# Fitting a helical minibinder to a bacterial S4 domain

An arginine on a loop, side by side with a lysine, gave this site its most distinctive feature, a patch of concentrated positive charge next to a partly hydrophobic surface. The target was a bacterial RNA-binding S4 domain-containing protein, and the binder was an 89-residue helical miniprotein.

Target sequence: MRLDQFLQKTGIVKRRSLAKEICDRGQVEIGGRSAKAAHEVSPKDILKVKFHDRRCTYTVLGIPQGNVKKEDRVKYAQLTSEERFHEE

Starting binder: HEEEEARREIRRLKRKFRRINEETRERAEQMSKRELERLLRRLRRVMARAKRRARRLPASAKELRKLASDLILKLKFLEDAIEDKVEDK

The two are predicted to dock like this:
Amino acid sequence: MRLDQFLQKTGIVKRRSLAKEICDRGQVEIGGRSAKAAHEVSPKDILKVKFHDRRCTYTVLGIPQGNVKKEDRVKYAQLTSEERFHEE
Amino acid sequence: HEEEEARREIRRLKRKFRRINEETRERAEQMSKRELERLLRRLRRVMARAKRRARRLPASAKELRKLASDLILKLKFLEDAIEDKVEDK
């Protein structure tokens, strides 16, 4: 599954187009390296996502086969850390 | 002259973004659905102005284009966050 699709399916990013944009900007890392929107996500990958006011780390637990219900999102991605920041 | 005007507008829009972001962080849990929808409309007006300014910037104004692009990205993230809160109400 593409990284941008995974981010949207798991609700990490609400819009697929925004998920693609942040990947293209280098704001999503896998294994300490920036990952492109087309990157294939694998179980056990460690994702770091930079938002406007925080950085979040997720562990990929599985790859969804279709649409993901809100209550089922934790089956595929687990938030493992969150660092808040302010930028001027 | 035009670049100075654009820089001032981008700075003003960044201040509006920061105010909306602070309101969201401090008060969103306690805001009604209607209040959140008003906040979302405020944010969308700021985003529309930022996008219009960005479209008017010449390709040679690389620094200003990056500043506007970064602001628009922050506005998109904040829009997602507020929309999630609206859906929760």

All structures and binding outcomes here were predicted by computer, and none was measured.

The binder's third helix made most of the starting contacts. Its L73 and F77 covered the surface around target L18 and I22, while its acidic residues faced target K14 and R15. The first helix reached target H52. Each design was made from the baseline, the best sequence up to that point, and compared with it.

## Design 1: R25L and E87L

Binder R25 sat near the like charge of target R84, and binder E87 formed a salt bridge with target K14. Predicted binding under the two swaps was impaired, and both were dropped.

L25 only grazed target D53, R54 and R84, and L87 found no lasting partner. Leucine may have suited these charged surroundings poorly, though neither swap was tested alone.

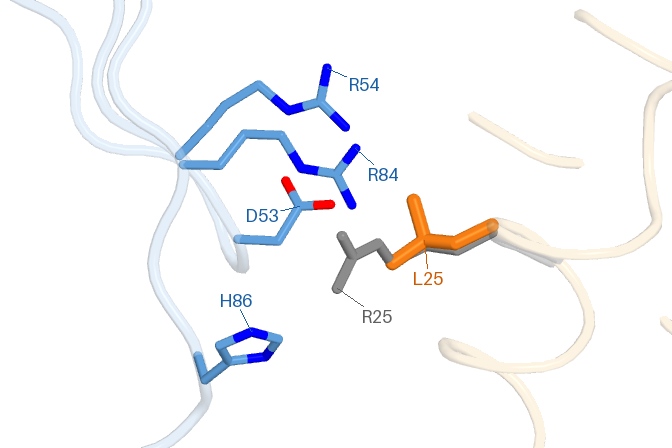
R25L beside target D53, R54, R84 and H86, with the old side chain gray, the new one orange and target residues blue. In every panel, a dashed line is a polar contact in that particular model; the description keeps to bonds found in a majority of the models.

## Design 2: L73V

Binder L73 rested against target E21, I22 and R25. After this swap, predicted binding improved, and V73 entered the baseline.

Valine kept E21 and R25 but no longer reached I22, while binder K76 gained contact with target R15 and binder F77 with target V13. Less bulk beside F77 may have let the helix settle more comfortably.

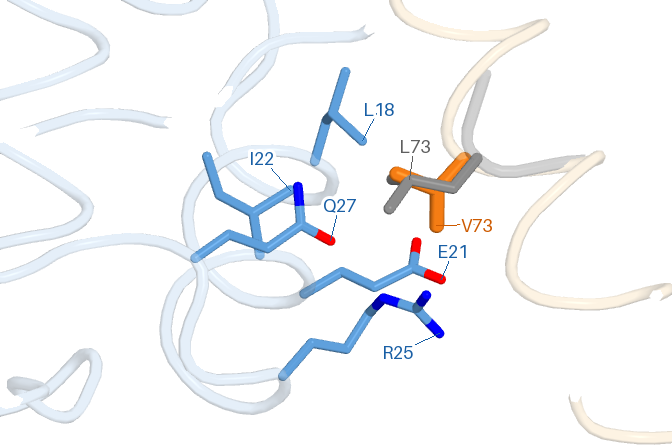
L73V among target L18, E21, I22, R25 and Q27.

## Design 3: R25E and V73F

In this baseline, binder R25 paired with target D53 while lying near target R84, and binder V73 touched target E21 and R25. The double variant was expected to bind far more weakly and was set aside.

No reliable bound arrangement emerged, so contacts could not show whether the reversed charge, the added ring or both were responsible.

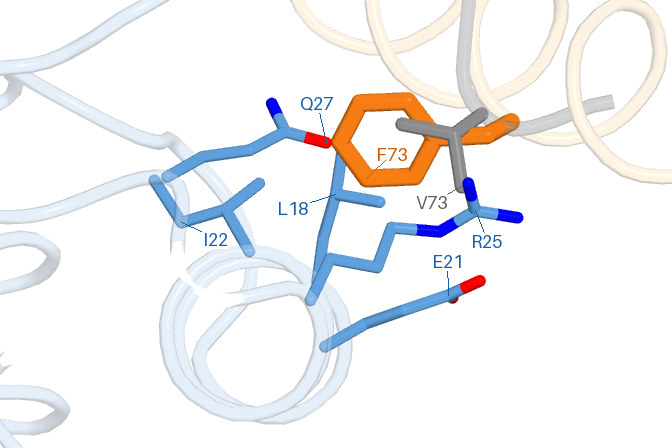
V73F with target L18, E21, I22, R25 and Q27.

## Design 4: D88N

Binder D88, near the end of the third helix, only brushed target K70. The swap left predicted binding about where it was, and the baseline stood.

The neutral asparagine made no persistent contact, suggesting that the charge here had contributed little.

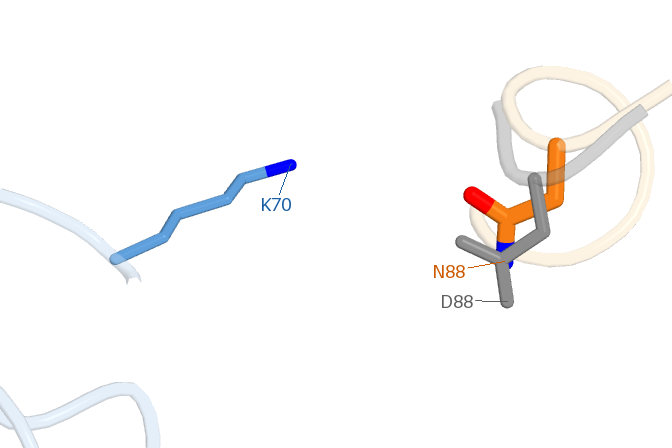
D88N near target K70.

## Design 5: V73F and E79D

Binder V73 lay against target E21 and R25, and binder E79 formed a salt bridge with target R15. Modelled binding under this pair was severely impaired, and neither swap was kept.

F73 added contact with target I22, but the shorter D79 lost R15, and binder D84 lost its salt bridge to target K14. A ring one helical turn from binder F77 may have crowded the interface, although its effect could not be separated from that of the shortened acid.

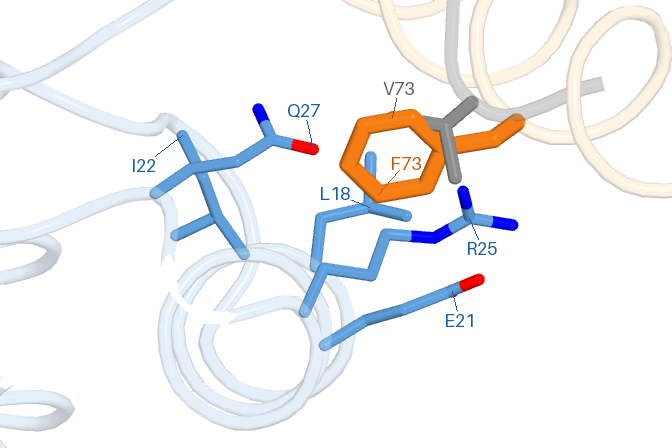
V73F beside target L18, E21, I22, R25 and Q27.

## Design 6: D88Q

Binder D88, with its marginal contact to target K70, was exchanged for a longer amide. Predicted binding remained comparable, so aspartate stayed.

Glutamine also found no stable partner. Binder R18 gained a hydrogen bond to the backbone of target E88, without evident benefit.

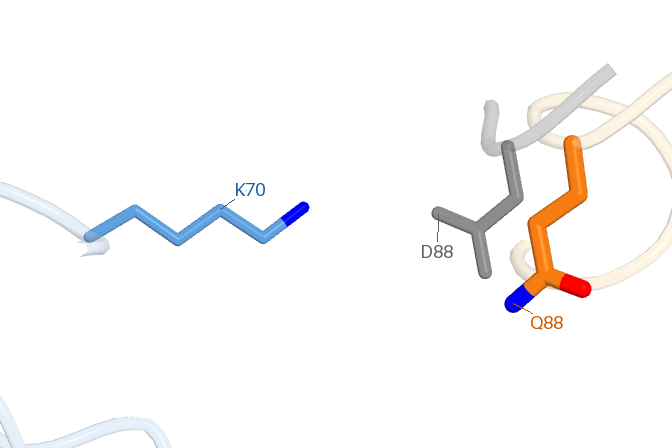
D88Q near target K70.

## Design 7: D80E and A81E

Binder D80 leaned on target K14 and paired with target R15, while binder A81 had no regular contact. This variant was expected to bind more tightly, and both glutamates joined the baseline.

E80 kept the salt bridge, packed against target V13, K14 and L18, and hydrogen-bonded to the backbone of K14 and R15. Its extra methylene probably brought the carboxylate within reach of the loop's backbone amides. E81 added a hydrogen bond to target H52 and a salt bridge to target R54. Either swap, or both, could have supplied the gain.

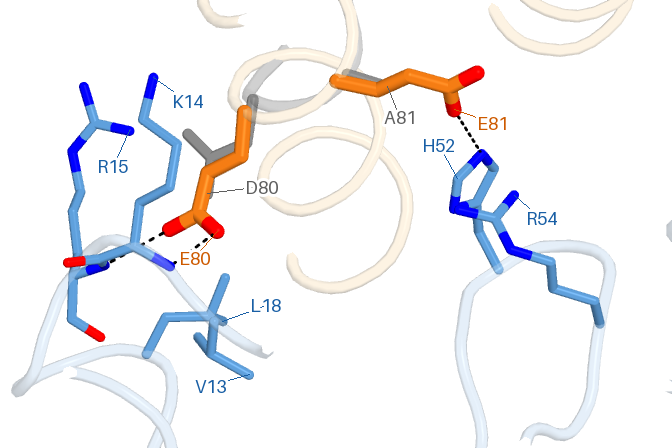
D80E and A81E with target V13, K14, R15, L18, H52 and R54.

## Design 8: R25E and E80D

Binder R25 lay near target R84, and binder E80 held the target's K14–R15 loop through both side chains and backbone. Together the swaps shifted predicted binding unfavorably and were discarded.

E25 formed a salt bridge with R84. D80 still touched K14 and paired with R15, but lost the backbone hydrogen bonds and the packing on target V13 and L18. That loss plausibly outweighed the new charge pair, though E25 could have carried its own cost.

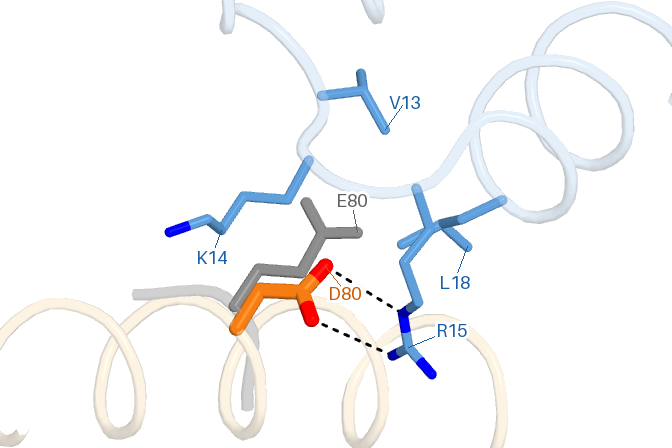
E80D against target V13, K14, R15 and L18.

## Design 9: N21S

Binder N21, on the first helix, hydrogen-bonded to target H52 and D53. Predicted binding was preserved with serine, and the baseline did not change.

S21 scarcely reached H52. The lost bonds may have been worth little because water competes well for such polar groups.

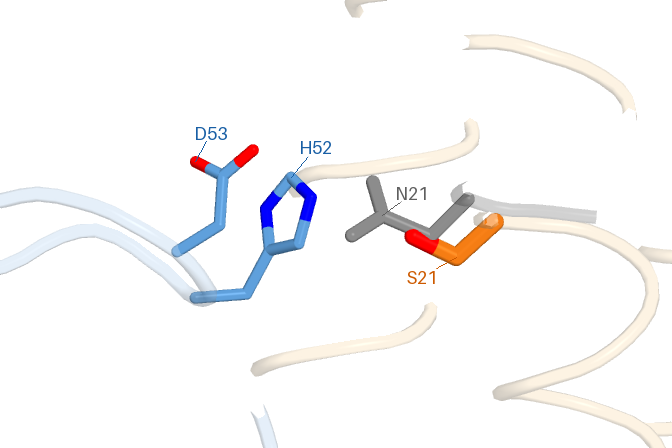
N21S beside target H52 and D53.

## Design 10: R18F

Binder R18 formed a salt bridge with target E87 and a hydrogen bond to the backbone of target E88. Computed binding after the swap stayed similar, and arginine was retained.

F18 packed against target E87 instead. The target's acidic tail apparently accepted either kind of contact.

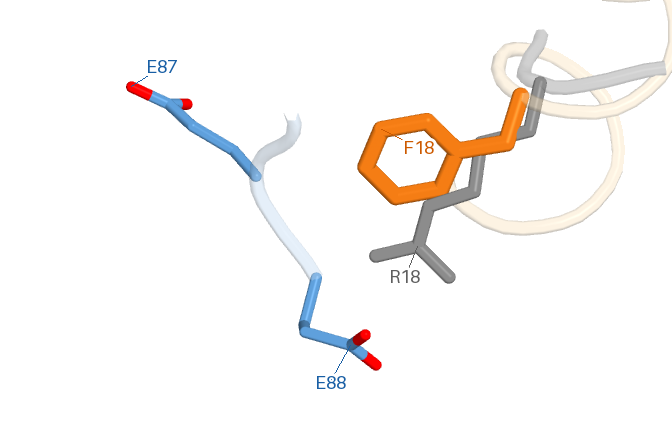
R18F next to target E87 and E88.

## Design 11: E80S and D84V

Binder E80 engaged target V13, K14, R15 and L18, whereas binder D84 only skimmed target K14. One would have expected this variant to bind much more weakly, and it was not carried forward.

S80 kept only its packing on K14, and V84 remained marginal. Binder E79 and E81 also lost their salt bridges to target R15 and R54. Removing E80's network was the likelier cause, but the pair also took two negative charges away from a basic patch.

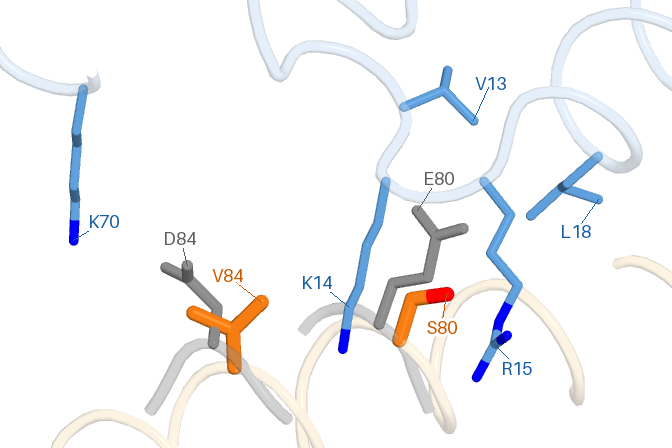
E80S and D84V with target V13, K14, R15, L18 and K70.

## Design 12: R25N and E87R

Binder R25 faced the like charge of target R84, and binder E87 paired with target K14. These swaps left modelled binding essentially unmoved and were not adopted.

N25 hydrogen-bonded to target D53 and R84, while R87 had no consistent contact. Either the salt bridge was dispensable or the new hydrogen bonds offset its loss.

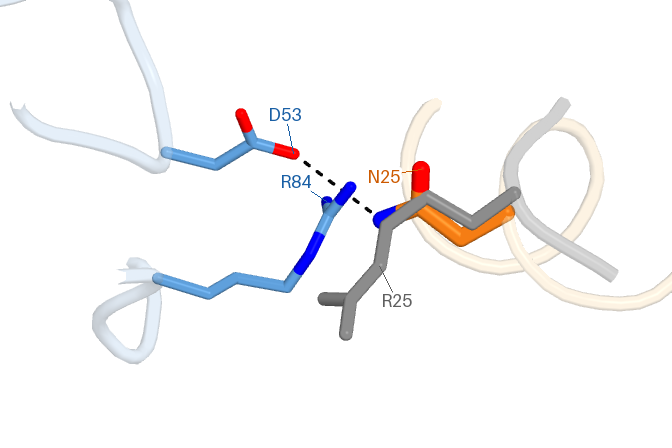
R25N with target D53 and R84.

## Design 13: S69W and E79Q

Binder S69 hydrogen-bonded to target R25, and binder E79 paired with target R15. Predicted binding under both swaps was maintained, leaving the baseline in place.

W69 only grazed target E21 and R25, and Q79 hardly met R15. Neither original bond appeared essential, perhaps because binder E80 and E83 also served R15.

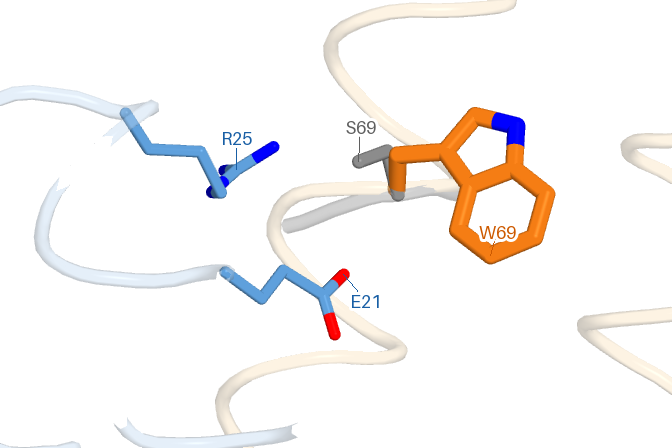
S69W near target E21 and R25.

## Design 14: E83G

Binder E83 formed a salt bridge with target R15. Computed binding after the swap remained comparable, and glutamate stayed.

Glycine made no lasting contact, but binder K76 regained its packing and backbone hydrogen bond with R15. This may have compensated, or the bridge may simply have been redundant.

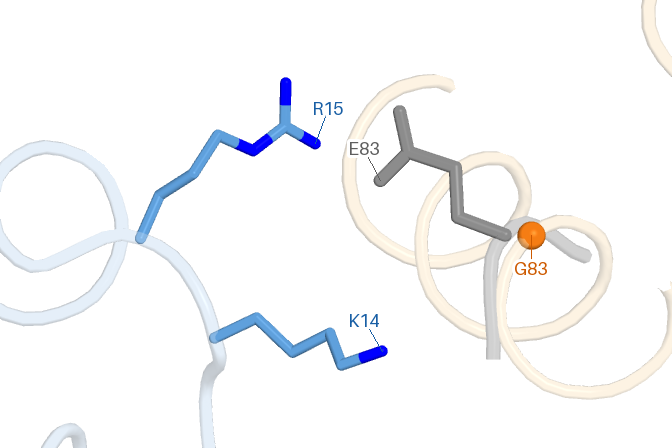
E83G beside target K14 and R15.

## Design 15: V73F and F77I

Binder V73 touched target E21 and R25, and binder F77 covered target L18, I22, F51 and H52. The variant was expected to bind more tightly, and it became the baseline.

F73 spread across target L18, E21, I22, R25 and Q27, while I77 kept L18, F51 and H52 and gave up I22. Both earlier F73 designs had retained F77, so the smaller isoleucine probably made room for the ring. That remained an inference, since those designs carried other swaps and lacked E80 and E81.

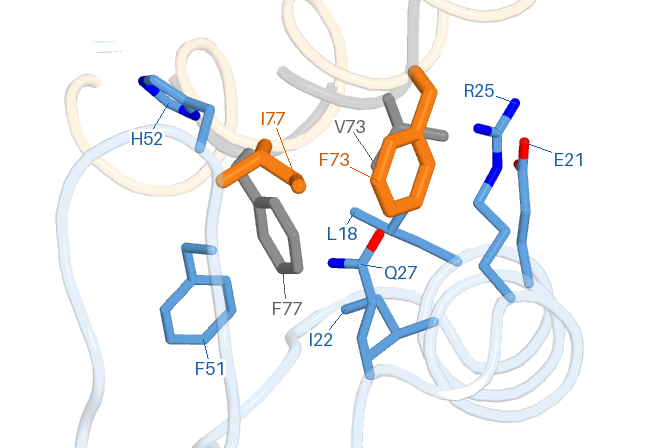
V73F and F77I among target L18, E21, I22, R25, Q27, F51 and H52.

## Design 16: K76R

Binder K76 packed on target L18 and formed a salt bridge with target E21. Arginine in its place left predicted binding much as it was, and lysine was kept.

R76 preserved both contacts and added a hydrogen bond to target S17. Either long, positive side chain seemed adequate.

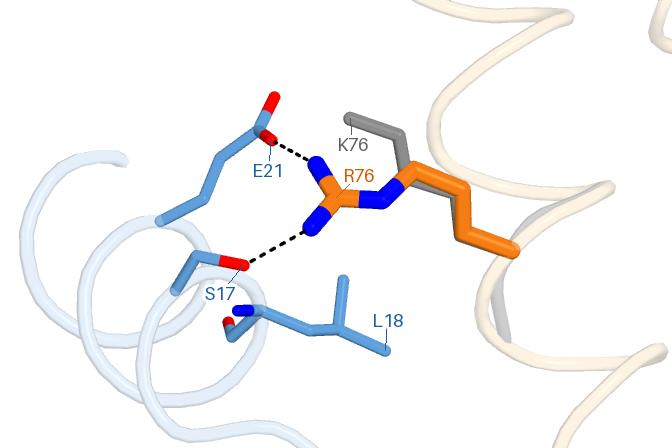
K76R with target S17, L18 and E21.

## The resulting binder

Design 15 was the best overall, with a confidently modelled interface and far better predicted binding than the start. It differed from the start by L73F, F77I, D80E and A81E.

Final binder: HEEEEARREIRRLKRKFRRINEETRERAEQMSKRELERLLRRLRRVMARAKRRARRLPASAKELRKLASDLIFKLKILEEEIEDKVEDK

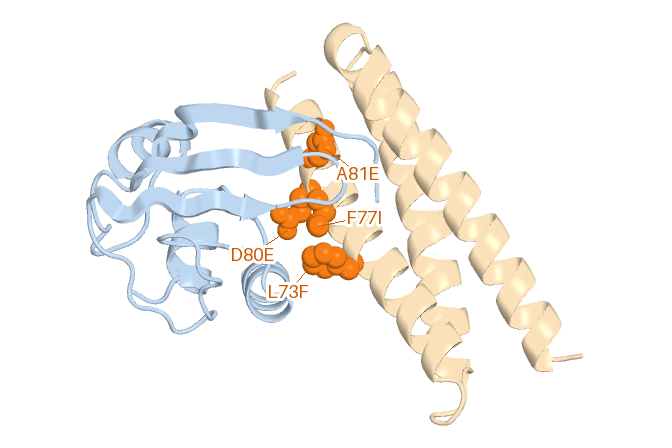
The whole final complex, with the target pale blue, the binder pale orange and side chains that differ from the start as orange spheres.

## What this target wants from a binder

The predictions favored a helix with hydrophobic residues at binder positions 73 and 77, covering target L18, I22, F51 and H52. Phenylalanine followed by isoleucine did best, and valine followed by phenylalanine also served. Designs with rings at both positions fared badly.

They also favored glutamate at binder position 80, long enough to reach the backbone of target K14 and R15, together with glutamate at 81 facing target R54. Both designs that shortened E80 lost predicted binding, though each carried a second swap. Lysine or arginine at binder position 76 suited target L18 and E21.

Binder positions 18, 21, 69, 83 and 88 tolerated the changes tried, with no predicted gain. The results argued against leucines at both 25 and 87, and against sacrificing the fit of the central residues for an extra contact at the rim.